# Binding the strands and loops of a Thermofilum PRC-barrel protein

A phenylalanine in a cysteine-rich loop marks this site on the PRC-barrel domain-containing protein from Thermofilum. Prolines and arginines lie near it, and strands bearing valine and leucine continue the surface. All structures and outcomes here are computed, and none is measured.

Target sequence: MEITASSVIGKPVYDASAVKVGEVKDLVLNPSTGEAFLVIQSRESEKRVPIAQAVIGEIVLLSEHSSRSCPNCGFGRVPADANYCPRCGHPLTHPLQVGQG

Starting binder, 92 residues: GNERSIRRAIYPAYDLPKTYKKVKRLIKKAKKEDPNVILILTFEIKESKKSKNVAVSFLFAIMELAEEYGFKKVTPILERKGKYLIIEIKIQ

Predicted complex (target, then binder):
């Protein structure tokens, strides 16, 4: 989906717990890599978050930095600590192996 | 400008892969009936430390699905309601 710097600057930024962590101050691009980052201003600090790690709408919602791809369906935003893929349901670690007794 | 149909659905999203499949079926049907449809989807996700990461991951999956079917804009709204995270997504 297409976004512009003017459309995101000033938007409130929330983490996955719905806690406001700041506001978008700027949108920056590395022309060598094509990577885009949101510059997020909180209290007295700034941080850069890759735009690929954010859901952008009327607010900005951040994801965890650690993710992996599902080996079954290829979905690339699976949380590193997930036991199953939220898109297809495929187990992501070996199933809990209890003795069959 | 013209009248666009608006389709609403609410998902008690305890099983996200099953919910994803239901959303995909709804998107296919709605887009076929009205290529300019606006979807307003609500997901009720039980809050936990682990569920918040999975909820955001699920939103990315829905966003990719919307792009696959030609939608241009996804607007999430979050609300906390008791032990639930309520996520409303406007897709257009």
């Amino acid at each position: 989906m297409e976004i512009t710097a003017s459309s995101v600057i000033g938007k409130p930024v929330y983490d996955a717990s719905a806690v406001k962590v700041g506001e978008v101050k700027d949108l920056v691009l590395n022309p060598s890599t094509g990577e885009a980052f949101l510059v997020i201003q909180s209290r007295e600090s700034e941080k850069r978050v890759p735009i690929a790690q954010a859901v952008i709408g009327e607010i900005v919602l951040l994801s965890e930095h650690s993710s992996r791809s599902c080996p079954n369906c290829g979905f690339g935003r699976v949380p590193a600590d997930a036991n199953y893929c939220p898109r297809c349901g495929h187990p992501l670690t070996h199933p809990l192996q209890v003795g069959q007794g | 400008g013209n009248e666009r149909s608006i389709r609403r659905a609410i998902y008690p999203a305890y099983d996200l892969p099953k919910t994803y499949k239901k959303v995909k079926r709804l998107i296919k049907k709605a887009k076929k009936e009205d290529p300019n449809v606006i979807l307003i989807l609500t997901f009720e996700i039980k809050e936990s430390k682990k569920s918040k990461n999975v909820a955001v991951s699920f939103l990315f999956a829905i966003m990719e699905l919307a792009e696959e079917y030609g939608f241009k804009k996804v607007t999430p709204i979050l609300e906390r309601k008791g032990k639930y995270l309520i996520i409303e997504i406007k897709i257009q």

The minibinder lays its second helix across the site, with its first helix against the cysteine-rich loop and its third strand alongside. Each mutant is compared with the baseline, the best design so far.

## The second helix and the neighbouring strand

The first mutant combines p.Glu64Trp, p.Val74Gly and p.Pro76Leu. Binder Glu64 rests on target Phe75 and forms a salt bridge with target Arg87; Val74 has no steady partner, and Pro76 grazes target Ile59. In this model, the edits appear to leave the binder far worse at binding. No reliable pose emerges. The lost charge pair or a glycine-loosened strand could be responsible.

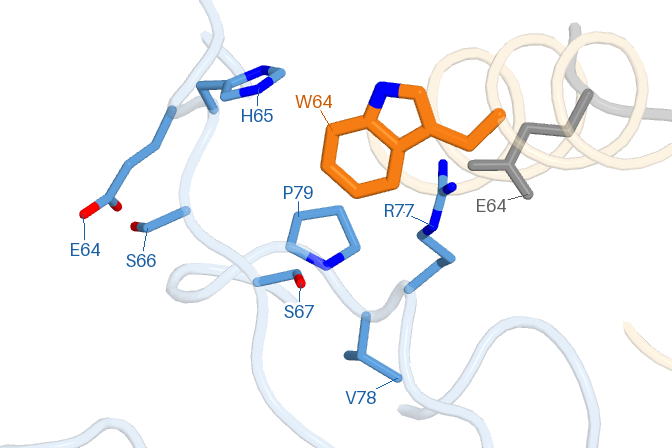
Edit p.Glu64Trp near target Arg77, Val78 and Pro79, with the old side chain gray, the new one orange and target residues blue. Each close-up shows one of several predicted models, with close polar atoms joined by dashes; some don't hold up in repeat predictions, and the text doesn't count them.

Next come p.Asn53Asp, p.Ser57Glu and p.Thr75Asn. Binder Asn53 and Ser57 touch target Pro79, Ser57 hydrogen-bonds to the target's Arg77 backbone, and Thr75 brushes target Glu58. With these applied, predicted binding is greatly reduced. The model cannot place the binder confidently, perhaps because carboxylates are costly to bury against a proline and backbone carbonyls.

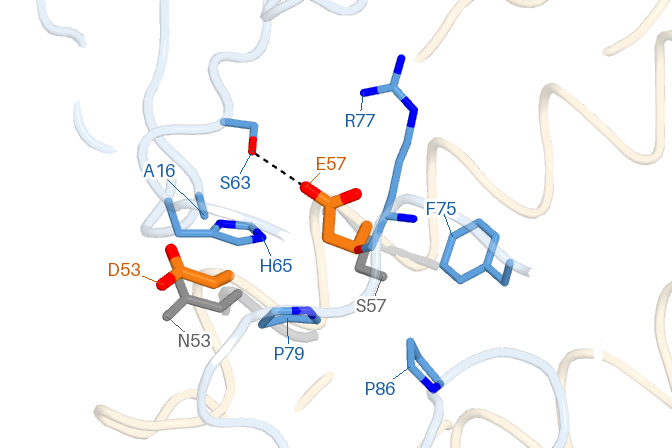
Edits p.Ser57Glu and p.Asn53Asp with target His65, Arg77 and Pro79.

The edit p.Phe60Gln replaces a ring lying against target Val55, Ser63, Phe75 and Arg77. For this mutant, predicted affinity rises, and it becomes the baseline. Glutamine keeps those partners except Ser63. A slimmer, polar side chain may suit this partly polar spot better than a rigid ring.

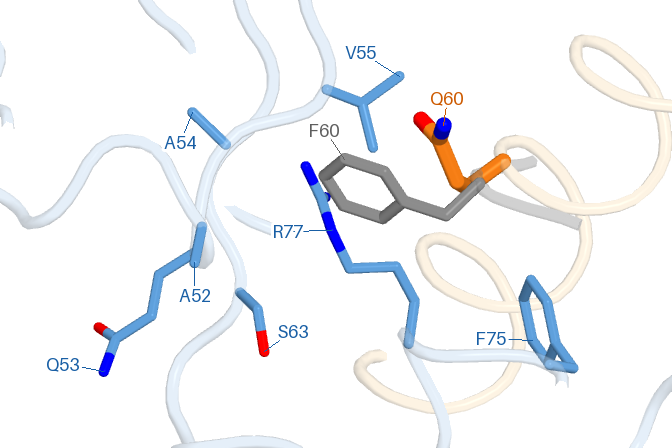
Edit p.Phe60Gln among target Val55, Ser63, Phe75 and Arg77.

The pair p.Ser57Met and p.Leu78Glu changes the serine bonded to the target's Arg77 backbone and a leucine touching target Ala18 and Leu61. The modelled binder appears far worse at binding, with no dependable pose. Methionine cannot replace the hydroxyl's bond, and glutamate brings charge to a nonpolar patch; either could matter.

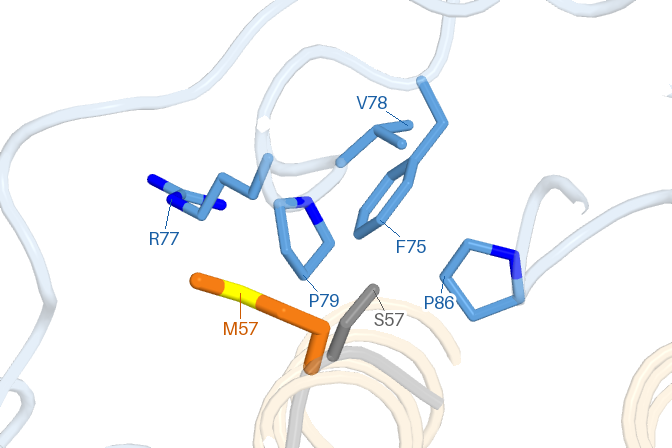
Edit p.Ser57Met beside target Phe75, Arg77 and Pro79.

Another mutant carries p.Lys52Trp, p.Val54Ile and p.Pro76Phe. Binder Lys52 touches target Ala16, Val54 skims target Pro79 and Pro86, and Pro76 skims target Glu58 and Ile59. With all three, predicted binding is enhanced, and they enter the baseline. Trp52 covers target Tyr14, Asp15, Ala16, Ala18 and Leu61 and hydrogen-bonds to the Leu62 backbone. Ile54 settles on target Pro79, while Phe76 spans target Val55, Ile56, Gly57, Ile59 and Leu61. Burying more nonpolar surface probably helps, though this mutant cannot apportion the credit.

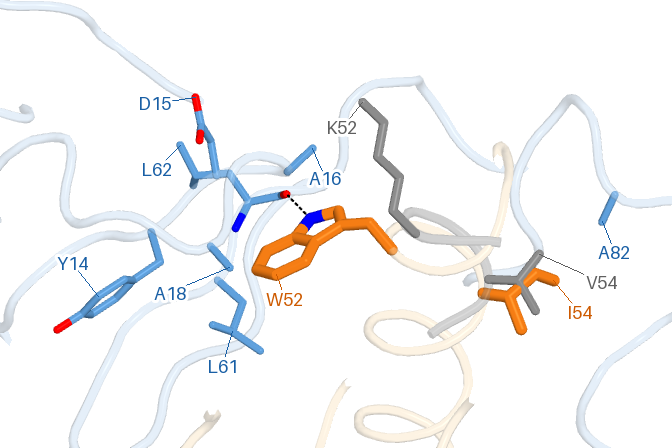
Edits p.Lys52Trp and p.Val54Ile with target Tyr14, Ala16, Leu61 and Leu62.

## Around the cysteine-rich loop and the strand edge

In the first helix, p.Leu16Gln and p.Tyr20Phe alter residues resting on target Pro86 and Arg87, respectively. Predicted affinity falls steeply. Both contacts persist, but the binder's Lys50 and Arg80 lose hydrogen bonds to the target backbone. Glutamine may cover proline poorly, or the tyrosine hydroxyl may be missed.

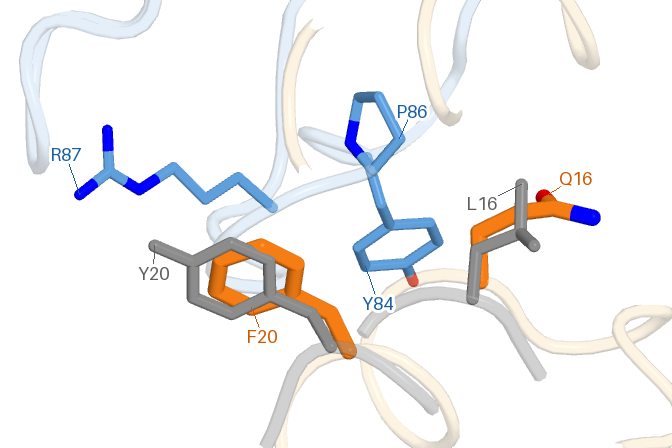
Edits p.Tyr20Phe and p.Leu16Gln by target Tyr84, Pro86 and Arg87.

The edit p.Glu64Leu removes a binder glutamate that, in this baseline, touches only target Phe75. In the model, it leaves the binder much worse at binding. Leucine still meets Phe75, so the contacts do not explain the drop. An acid may be preferred near target Arg87 even without a steady salt bridge.

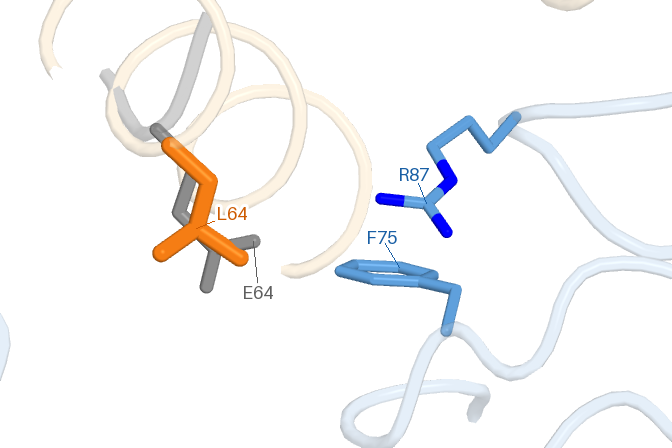
Edit p.Glu64Leu with target Phe75 and Arg87.

The edits p.Leu16Met, p.Glu67Asp and p.Phe76Met come together. Binder Leu16 touches target Pro86, Glu67 hydrogen-bonds to the target's Met1 backbone, and Phe76 covers the patch from target Val55 to Leu61. With these applied, computed binding is reduced. Met16 keeps Pro86, but the shorter Asp67 hardly reaches Met1. Met76 gains a backbone bond to target Glu58 while losing Ile56 and Ile59. Shorter reach or thinner coverage could account for the decline.

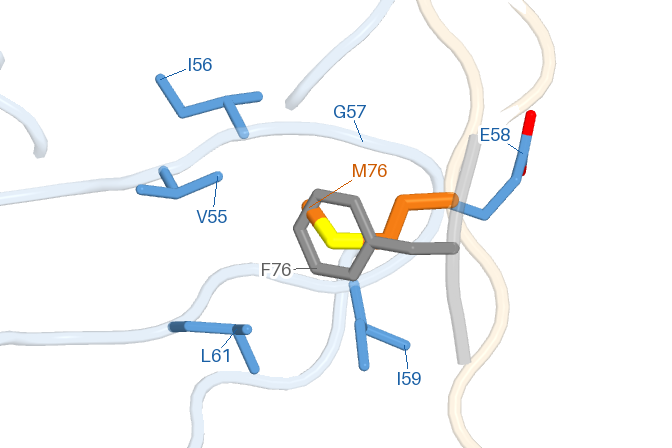
Edit p.Phe76Met over target Val55, Gly57, Ile59 and Leu61.

The following mutant pairs p.Leu16Gln, at the contact with target Pro86, with p.Lys21Gly, at a position without a steady partner. Expected affinity falls sharply, and the pose becomes uncertain. Both mutants containing Gln16 fare badly, but neither isolates it, and glycine could itself weaken the helix.

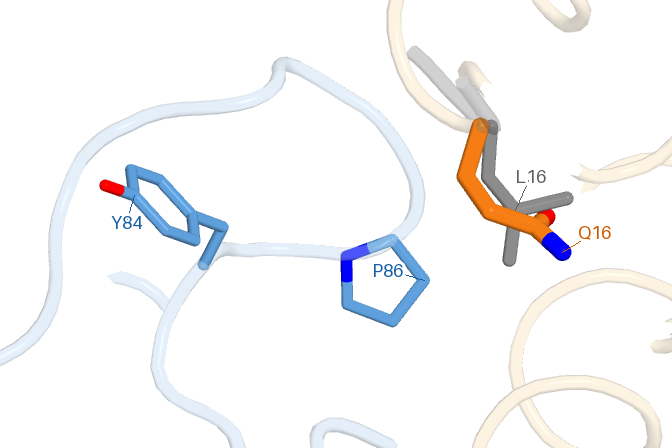
Edit p.Leu16Gln next to target Tyr84 and Pro86.

Then come p.Ser57Pro, p.Lys73Arg and p.Phe76Ile. Binder Ser57 bonds to the target's Arg77 backbone, Lys73 grazes target Met1, and Phe76 lies across the target strands. In this model, the binder appears far worse at binding. Pro57 touches target Phe75 and Pro79 without the hydrogen bond, and Arg73 still only grazes Met1. Ile76 keeps just target Gly57, adding a backbone bond to Glu58. Helix strain from proline and lost coverage are both plausible causes.

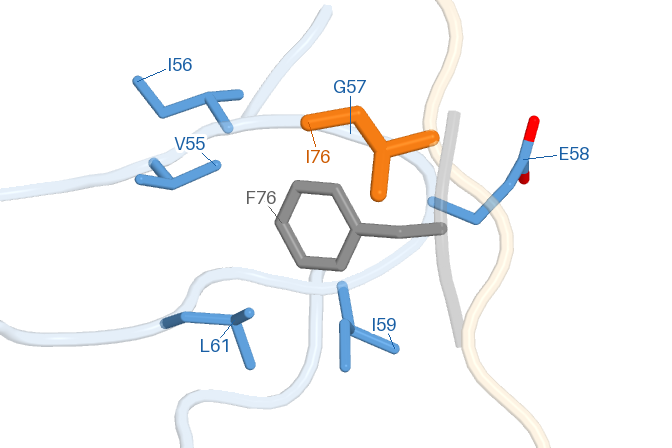
Edit p.Phe76Ile with target Val55, Gly57, Glu58 and Leu61.

The edit p.Lys49Gln affects a binder loop residue with no lasting target contact. With it applied, predicted binding is reduced. Glutamine finds no partner either, while neighbouring Lys50 loses its bond to the target's Asp81 backbone. Any effect is probably indirect, perhaps through charge or loop shape.

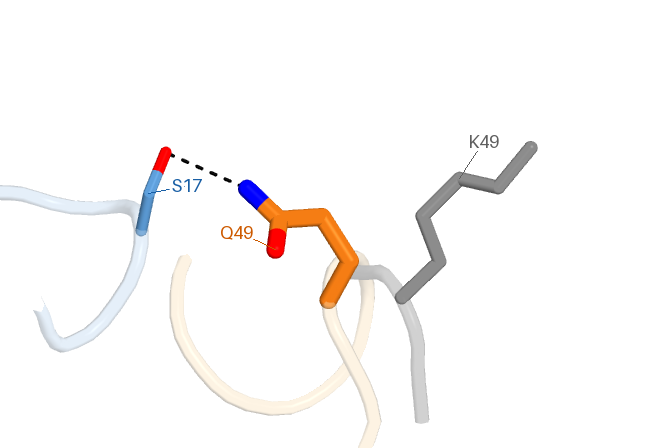
Edit p.Lys49Gln near target Ser17, with the old binder laid onto the new pose.

On the third strand, p.Val74Phe and p.Thr75Ser change residues touching target Met1 and Glu58, respectively. Predicted affinity rises, and this mutant becomes the baseline. Ser75 stays against Glu58, and Phe74 forms a backbone-to-backbone hydrogen bond with it. Since that bond needs no side chain, the pair may help by repositioning the strand.

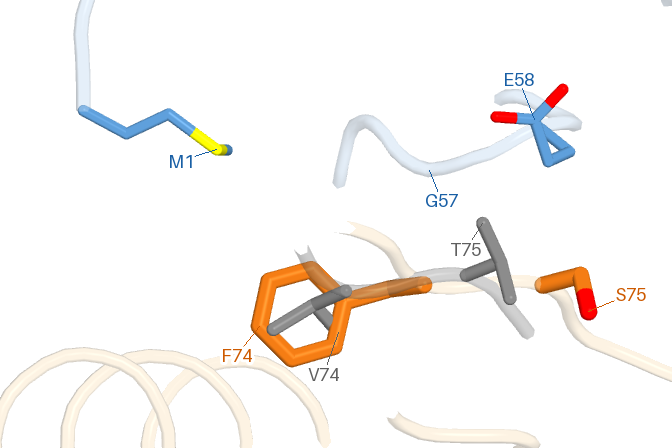
Edits p.Val74Phe and p.Thr75Ser beside target Met1, Gly57 and Glu58.

## Polar and aromatic contacts across the face

The edit p.Asn53Met removes an amide that now hydrogen-bonds to both side chain and backbone of target Glu64 and rests on target Pro79. The modelled binder appears far worse at binding. Methionine touches only target His65, which suggests that the short amide's hydrogen bonds matter.

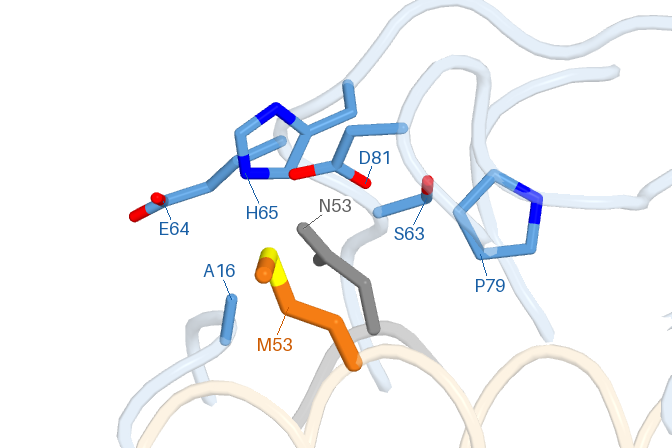
Edit p.Asn53Met among target Glu64, His65 and Pro79.

A further mutant joins p.Pro17Val, p.Asn53Gln and p.Phe74Leu. Binder Pro17 nestles against target Tyr84, Pro86, Cys88 and Gly89, Asn53 bonds to target Glu64, and Phe74 pairs with the target's Glu58 backbone. With these applied, predicted binding is greatly reduced, and no trustworthy pose remains. Three separate contacts change at once, so the cause is unresolved.

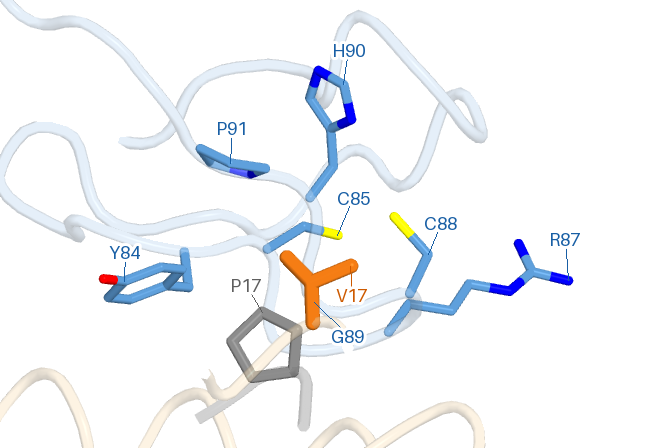
Edit p.Pro17Val against target Tyr84, Cys88 and Gly89.

The edit p.Phe76Leu shrinks the residue covering target Val55, Gly57, Ile59 and Leu61. Computed affinity falls a long way. Leucine reaches only Ile59 and Leu61. Together with the methionine and isoleucine mutants, this suggests that the patch needs a ring's breadth as well as hydrophobicity.

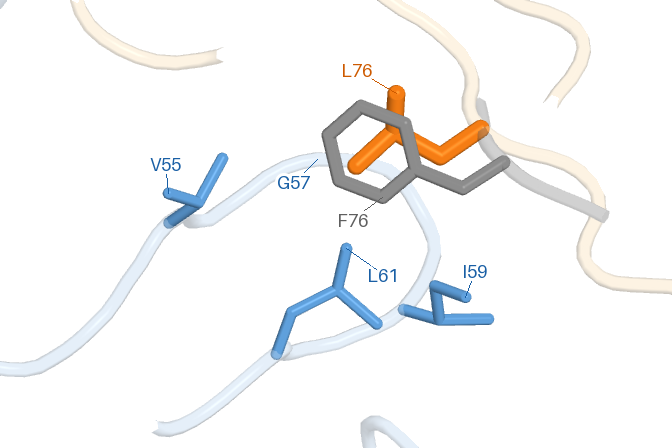
Edit p.Phe76Leu over target Val55, Gly57, Ile59 and Leu61.

The edits p.Trp52Lys, p.Ile54Glu and p.Gln60Phe all lie in the second helix. Binder Trp52 covers the target's Ala16 loop and Leu61, Ile54 touches target Pro79, and Gln60 meets target Phe75 and Arg77. In this model, the binder appears much worse at binding. Lys52 touches target Ala16 and bonds to Ser17, and Glu54 scarcely reaches Pro79. Phe60 adds target Gln53, Ala54 and Val55, but these extra contacts apparently do not compensate.

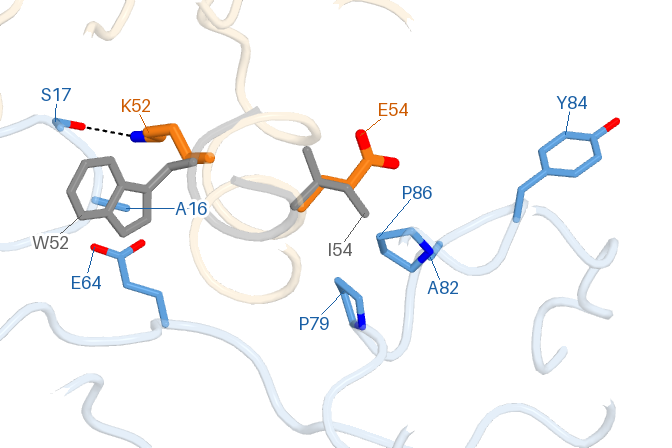
Edits p.Trp52Lys and p.Ile54Glu with target Ala16, Ser17 and Pro79.

Alone, p.Gln60Phe restores the original ring in place of the glutamine against target Phe75 and Arg77. With it applied, predicted binding is sharply reduced, and the model finds no convincing pose. This agrees with the earlier, opposite edit and may reflect crowding by the ring.

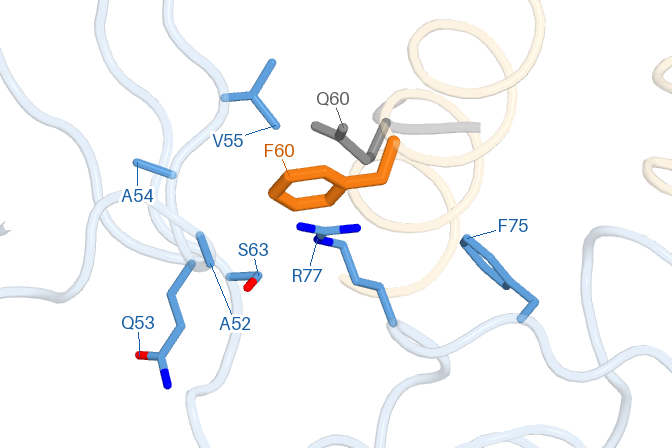
Edit p.Gln60Phe among target Val55, Phe75 and Arg77.

The edit p.Leu78Phe enlarges a residue resting on target Leu61. Predicted affinity stays about level, and the baseline is kept. The ring adds target Tyr14 and Ala18, but binder Trp52 loses Ala18 and binder Arg80 loses its bond to the target's Ser17 backbone. Gains and losses may cancel.

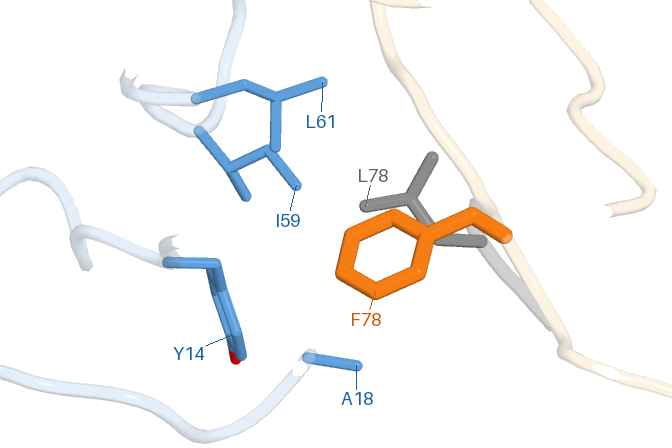
Edit p.Leu78Phe with target Tyr14, Ala18 and Leu61.

By itself, p.Trp52Lys removes the indole that touches target Asp15, Ala16, Ala18 and Leu61 and bonds to the Leu62 backbone. The modelled binder appears far worse at binding. Lysine manages only target Ala16 and a bond to Ser17. Tryptophan's combination of a broad face and a hydrogen-bond donor likely explains the difference.

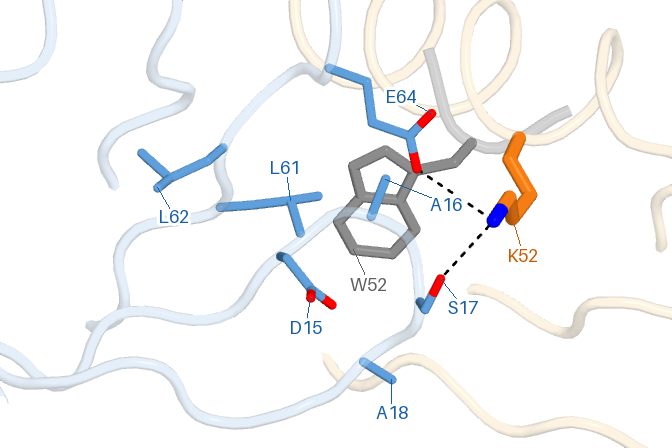
Edit p.Trp52Lys by target Ala16, Ser17, Leu61 and Leu62.

## The whole interface

The best design carries p.Lys52Trp, p.Val54Ile, p.Phe60Gln, p.Val74Phe, p.Thr75Ser and p.Pro76Phe. It is predicted to bind far better than the start, with a confidently modelled interface.

Final binder: GNERSIRRAIYPAYDLPKTYKKVKRLIKKAKKEDPNVILILTFEIKESKKSWNIAVSFLQAIMELAEEYGFKKFSFILERKGKYLIIEIKIQ

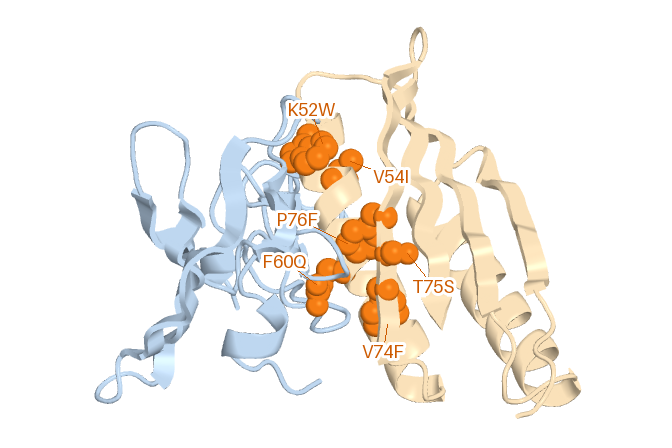
The final complex, with the target pale blue, the binder pale orange and side chains that differ from the start as orange spheres.

The predictions favor aromatic rings on either side of target Leu61: binder Trp52 toward the Ala16 loop and Phe76 across Val55 to Ile59. They also favor polar residues along the second helix, with Asn53 bonding to target Glu64, Gln60 against target Phe75 and Arg77, and the binder's Glu64 near target Arg87. Single edits support each of these choices, and binder position 78 accepts leucine or phenylalanine.

Evidence from combined edits is weaker, but supports keeping the binder's small Ser57 at the target's Arg77 backbone, Leu16, Pro17 and Tyr20 on the cysteine-rich loop, Ile54 on target Pro79, and Phe74 with Ser75 along target Glu58. On these predictions, avoid lysine at 52, smaller side chains at 76, phenylalanine at 60, nonpolar replacements at 53 or 64, and loss of Lys49, even though it makes no steady contact.